# Tuning a nanobody against the phosphatase SixA

The target is SixA, a phosphohistidine phosphatase from Geovibrionaceae. The site combines helices and loops, mixing acidic side chains, hydrophobic surface and exposed backbone.

Target sequence: MEKTGGKSLFNVRINQVNVMRQYFIRHAHAQERHEWEEDDMLRPLTAEGKRRMELAARRYFSMYPAPYHVVTSEAVRAMQTAEIVCGVTKGELVREPLLNPGADIACWLEAVKKLPGNTTTAFVGHEPDMTDFLSFYMAGSSMEIVLKKGSICHLENRHLVNLVQQKLLTD

Starting nanobody: EVQLVESGGGLVQAGESLRLSCAASGSLSNVLAVGWYRQPPGKQREGVAAITKSGTTVYAESVKGRFAISKANAKNTVYLQMNSLRPEDTAVYYCKVFGRRYDYWGQGTQVTVSS

Numbering is sequential along each chain, with no antibody scheme. Structures and outcomes are all computational predictions, and nothing here is measured.

Initially, the nanobody's CDR1 loop rests against target Asp132, and CDR2 meets target Asp104 and Ala106. CDR3 reaches target Ile105, Asp132, Ser135 and Phe136 and follows the target loop from Gly140 to Glu144. Each variant is built on and compared with the current lead, the best design so far.

## Variant 1: p.Arg100Asn

With p.Arg100Asn in CDR3, computed binding falls sharply. Arg100 forms a salt bridge with target Asp132, which a shorter, neutral asparagine cannot reproduce. That is a plausible cause, although the variant cannot be placed reliably on the target.

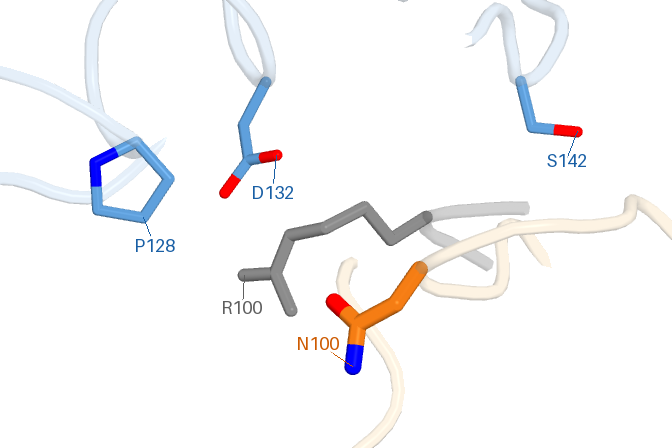
The p.Arg100Asn variant overlaid on the earlier pose, with the old side chain gray, the new one orange and target Pro128, Asp132 and Ser142 blue. In every panel, a dashed line is a polar contact in that particular model; a bond that most other predictions lack is treated as absent in the text.

## Variant 2: p.Gly99Gln

The neighboring mutation p.Gly99Gln scores level with the current lead and is not kept. Gly99 only grazes target Ser142, whereas glutamine hydrogen-bonds to it through the binder's backbone. An added bond need not improve a design.

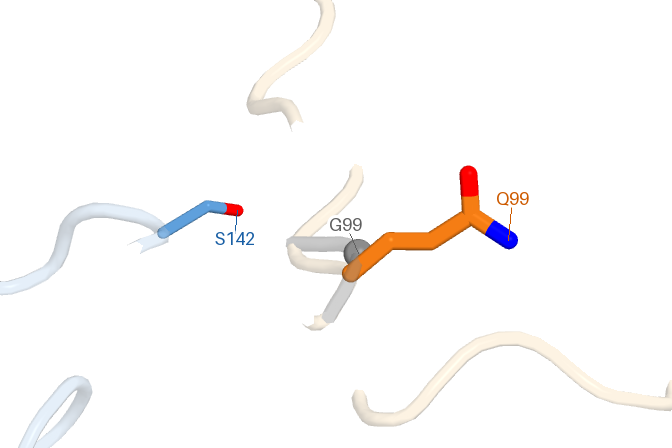
The p.Gly99Gln mutation beside target Ser142.

## Variant 3: p.Tyr102Ser

Computed binding holds steady with p.Tyr102Ser in CDR3, so the starting design stays. Serine retains tyrosine's backbone hydrogen bond to target Ser142, suggesting that the ring contributes little. Binder Asp103 loses its own backbone bond to that serine at no evident cost.

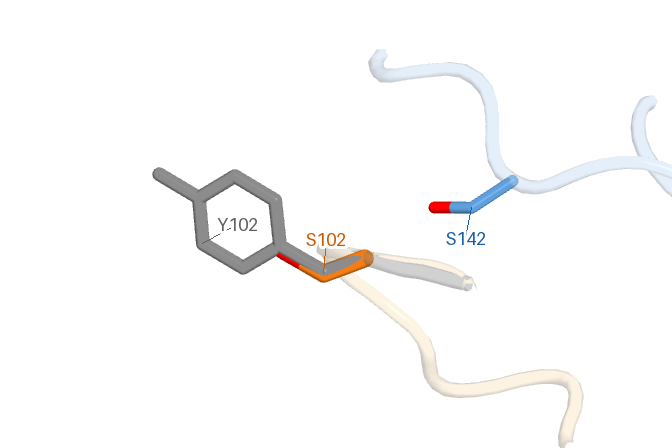
The p.Tyr102Ser mutation near target Ser142, with the old binder overlaid on the new pose.

## Variant 4: p.Ser54Lys and p.Arg101His

Together, p.Ser54Lys in CDR2 and p.Arg101His in CDR3 give a predicted gain, and this variant becomes the current lead. Ser54 hydrogen-bonds to target Asp104, while the longer lysine lies against that residue and bonds to the backbone of target Gly102.

Histidine stays against target Glu144, trading arginine's salt bridge for a hydrogen bond, and adds a backbone bond to target Ser142. Binder Asp103 loses some bonding to that serine. Neither mutation can be credited separately.

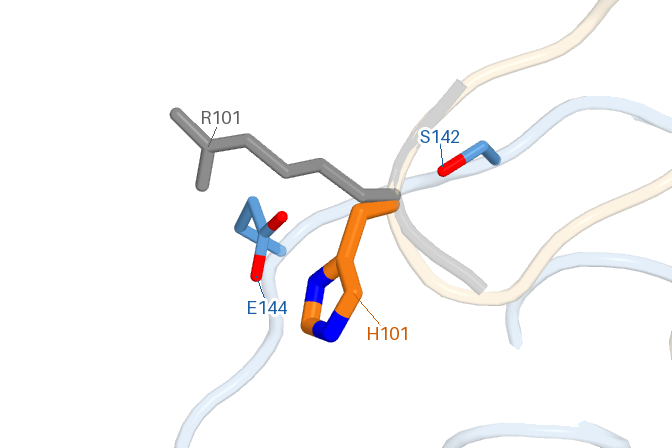
The p.Arg101His mutation with target Ser142 and Glu144.

## Variant 5: p.Arg100Tyr

The CDR3 mutation p.Arg100Tyr underperforms badly in silico. In the current lead, Arg100 touches target Pro128 and makes a backbone bond to target Ser142, besides pairing with target Asp132. The variant has no dependable pose, but the losses with both tyrosine and asparagine suggest that arginine's charge and reach matter.

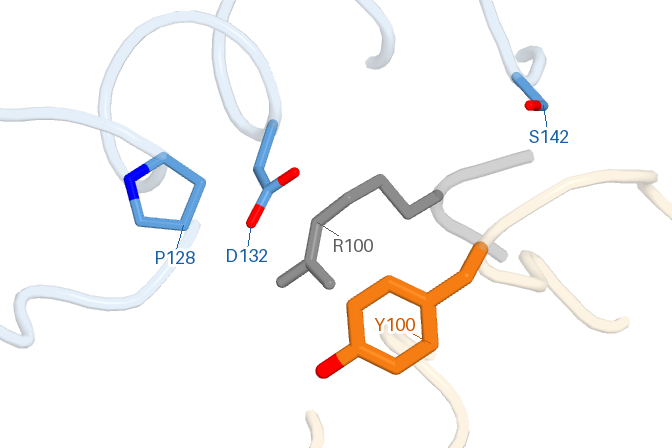
The p.Arg100Tyr variant overlaid on the earlier pose, near target Pro128, Asp132 and Ser142.

## Variant 6: p.Gly99His

In CDR3, p.Gly99His is computed to be unfavorable. Glycine in this lead already makes a backbone hydrogen bond to target Ser142. Histidine keeps it, and binder Asp103 regains a bond to the same serine, so the contacts do not explain the loss.

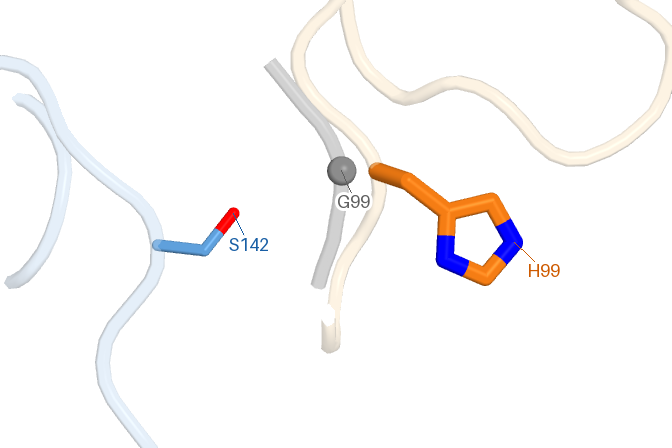
The p.Gly99His mutation beside target Ser142.

## Variant 7: p.His101Gln and p.Asp103Arg

Combining p.His101Gln and p.Asp103Arg in CDR3 brings a large predicted loss. In the current lead, His101 bonds to target Ser142 and Glu144, and Asp103 fits against target Ser141 and Ser142 with hydrogen bonds. A long, positive arginine may disrupt that fit, but the new pose is uncertain and either mutation could be responsible.

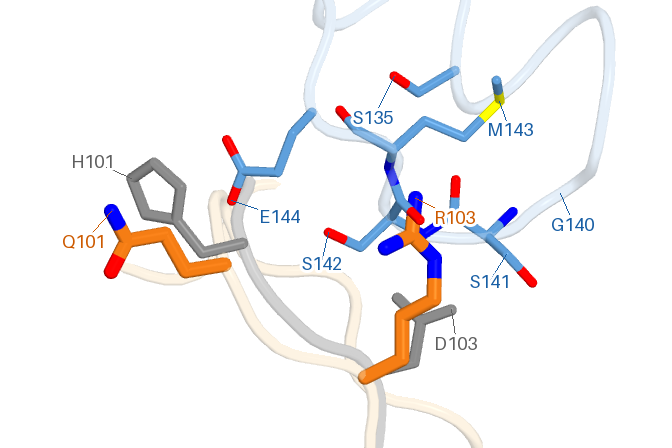
The p.His101Gln and p.Asp103Arg variant overlaid on the earlier pose, along target Gly140 to Glu144.

## Variant 8: p.Thr56Asn

The CDR2 mutation p.Thr56Asn scores far above the current lead and is carried forward. Threonine rests on target Ala106, whereas asparagine sits against target Asp104 and hydrogen-bonds to it, as binder Lys54 gives up its packing there. The amide probably puts a hydrogen-bond donor within better reach of the carboxylate.

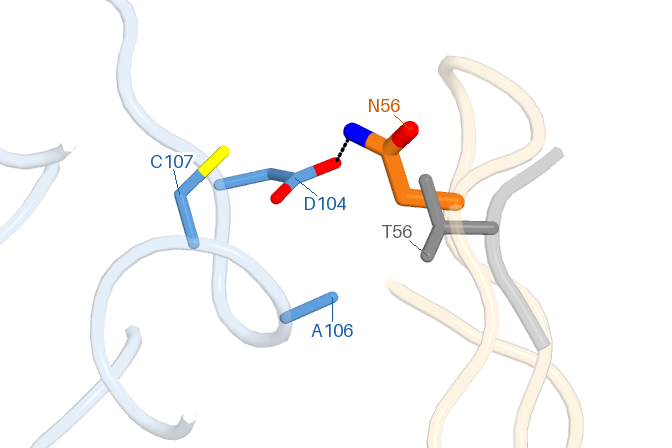
The p.Thr56Asn mutation with target Asp104, Ala106 and Cys107.

## Variant 9: p.Gly99Lys

Computed binding goes down with p.Gly99Lys in CDR3. A faint contact with target Ser142 becomes a backbone hydrogen bond, and binder Asp103 also gains a bond there. However, binder Lys64 now lies near target Lys113, and repulsion between them may offset those additions.

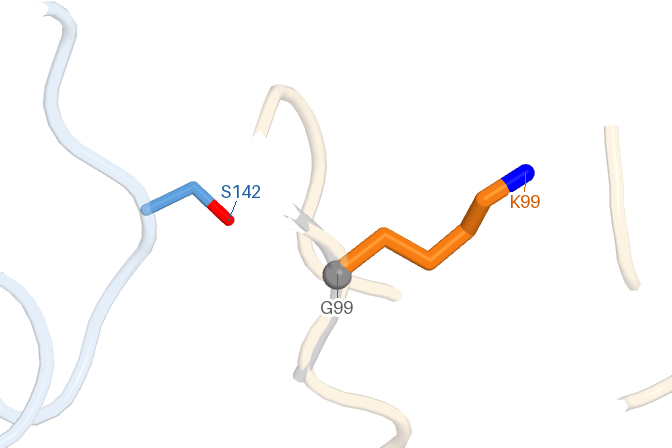
The p.Gly99Lys mutation beside target Ser142.

## Variant 10: p.Asn56Ser

Back in CDR2, p.Asn56Ser scores below the current lead. Serine merely brushes target Asp104 and Ala106, apparently too short to keep asparagine's hydrogen bond and packing. Binder Lys64 again approaches target Lys113, which may add to the cost.

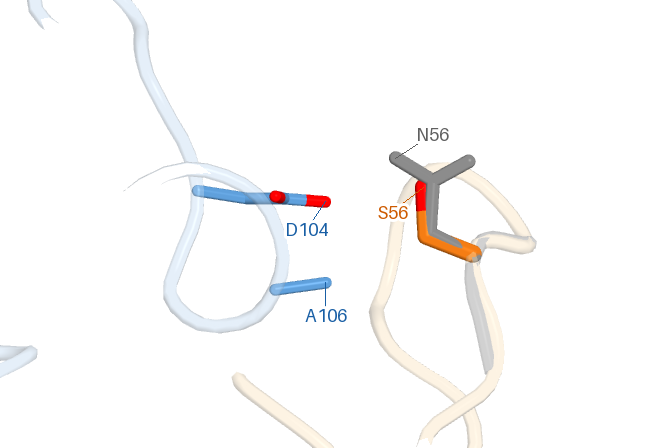
The p.Asn56Ser mutation near target Asp104 and Ala106, with the old binder overlaid on the new pose.

## Variant 11: p.Tyr102His

The CDR3 mutation p.Tyr102His is neutral in silico, and tyrosine stays. The backbone hydrogen bond to target Ser142 survives, as it does with serine. This position seems to act mainly through its main chain.

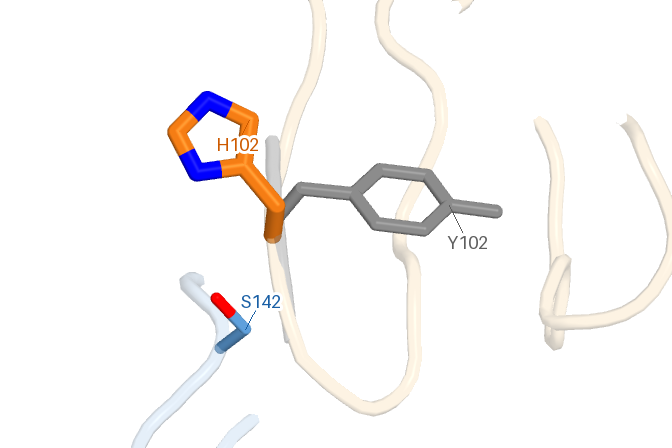
The p.Tyr102His mutation beside target Ser142.

## Variant 12: p.Tyr59Ile and p.Phe98Gly

A predicted loss follows from p.Tyr59Ile in CDR2 with p.Phe98Gly in CDR3. Tyr59 only skims target Lys113, but Phe98 nestles among target Ile105, Ser135, Phe136 and Gly140 to Ser142. Neither replacement holds a stable contact.

Binder Tyr102 and Asp103 also lose bonds to the target loop, although binder Tyr37 gains one to the backbone of target Gly140. Removing the phenylalanine ring is the likelier cause, but no variant isolates it.

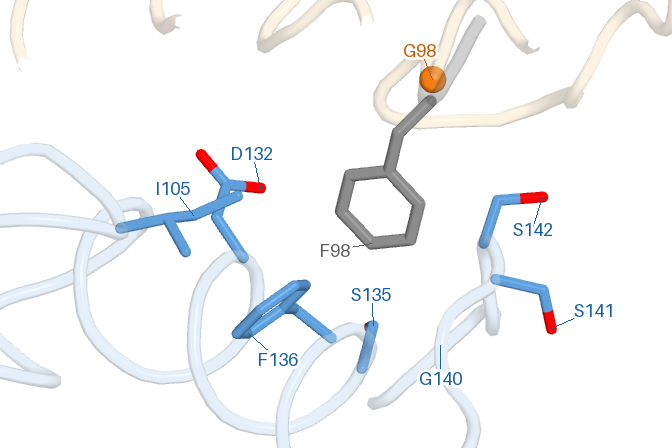
The p.Phe98Gly mutation among target Ile105, Ser135, Phe136 and Gly140 to Ser142.

## Variant 13: p.Leu32Arg and p.Thr57Trp

Pairing p.Leu32Arg in CDR1 with p.Thr57Trp in CDR2 is computed to be strongly unfavorable. Leu32 lies against target Ile105 and Asp132, while Thr57 hardly reaches target Ala106. Either larger replacement might crowd the interface, but there is no trustworthy pose in which to check.

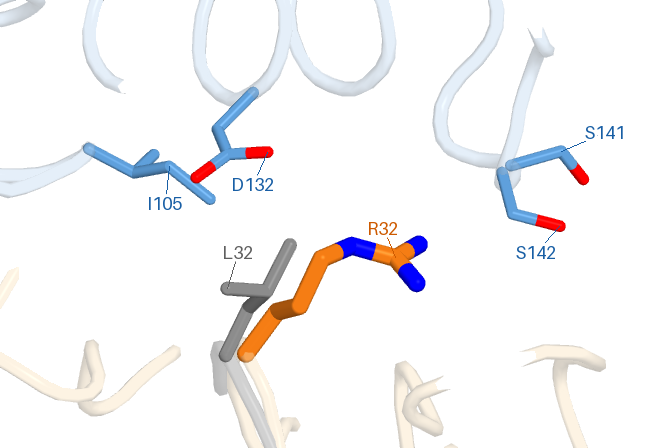
The p.Leu32Arg mutation overlaid on the earlier pose, near target Ile105, Asp132, Ser141 and Ser142.

## Variant 14: p.Val58Ile

With p.Val58Ile in CDR2, the variant outperforms the current lead in silico and replaces it. Isoleucine keeps valine's contacts with target Ala106 and Leu109 and also reaches target Phe136. Its extra carbon probably fills this hydrophobic patch more completely.

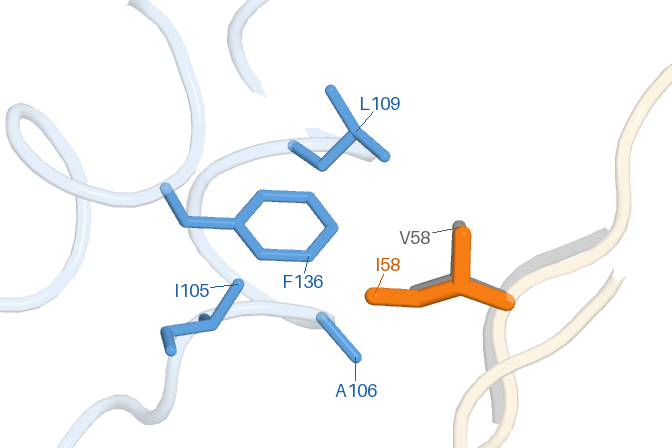
The p.Val58Ile mutation with target Ile105, Ala106, Leu109 and Phe136.

## Variant 15: p.Ile58Leu and p.Gly99Ser

Computed binding drops steeply with p.Ile58Leu in CDR2 and p.Gly99Ser in CDR3. Leucine meets the same target residues as isoleucine, and serine, like glycine, only grazes target Ser142. Binder Lys54, Asn56 and His101 even gain contacts. The interface offers no clear explanation, and the mutations' effects cannot be separated.

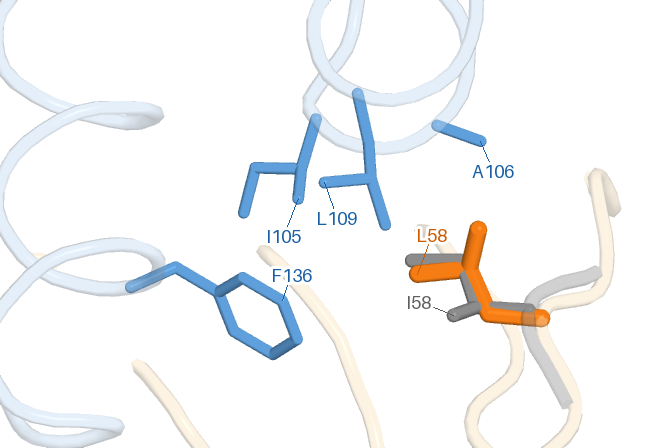
The p.Ile58Leu mutation with target Ile105, Ala106, Leu109 and Phe136.

## Variant 16: p.Lys96Leu

At the base of CDR3, p.Lys96Leu scores far below the current lead. Lysine hydrogen-bonds to the backbone of target Gly140, while leucine has no side-chain donor and makes no lasting contact. Binder Asn56, Arg100 and Asp103 lose contacts as binder Leu32, Lys54 and Gly99 gain others, suggesting that the lysine helps seat the wider interface.

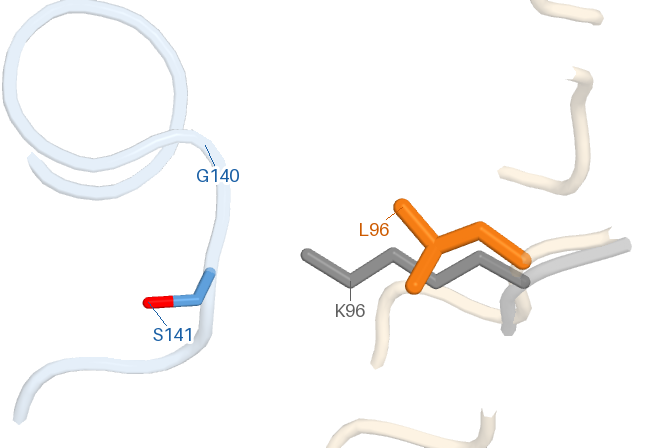
The p.Lys96Leu mutation near target Gly140 and Ser141.

## The final design

Variant 14 is the best overall and scores far above the start. It carries p.Ser54Lys, p.Thr56Asn, p.Val58Ile and p.Arg101His.

Final sequence: EVQLVESGGGLVQAGESLRLSCAASGSLSNVLAVGWYRQPPGKQREGVAAITKKGNTIYAESVKGRFAISKANAKNTVYLQMNSLRPEDTAVYYCKVFGRHYDYWGQGTQVTVSS

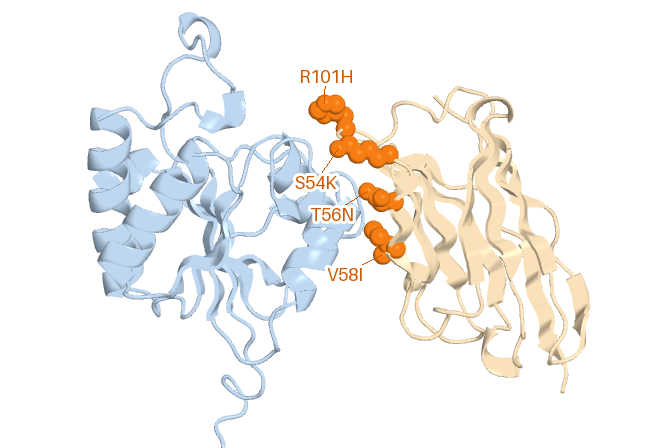
The final complex, with the target pale blue, the binder pale orange and side chains that differ from the start as orange spheres.

## What SixA wants from a binder

In CDR3, the predictions favor a long, positive Arg100 facing target Asp132 and a donor, Lys96, reaching the backbone of target Gly140. Aromatic Phe98, short polar Asp103 and CDR1's hydrophobic Leu32 also appear worth keeping, though that evidence comes from paired mutations.

In CDR2, they favor the Asn56 amide against target Asp104 and branched, hydrophobic Ile58 against target Ala106, Leu109 and Phe136. Binder Lys54 and His101 are supported only as a pair.

Binder position 102 tolerates serine or histidine, while nothing tried improves on Gly99. The predictions argue against histidine or lysine at 99, neutral residues at 100, leucine at 96 and a shorter side chain at 56.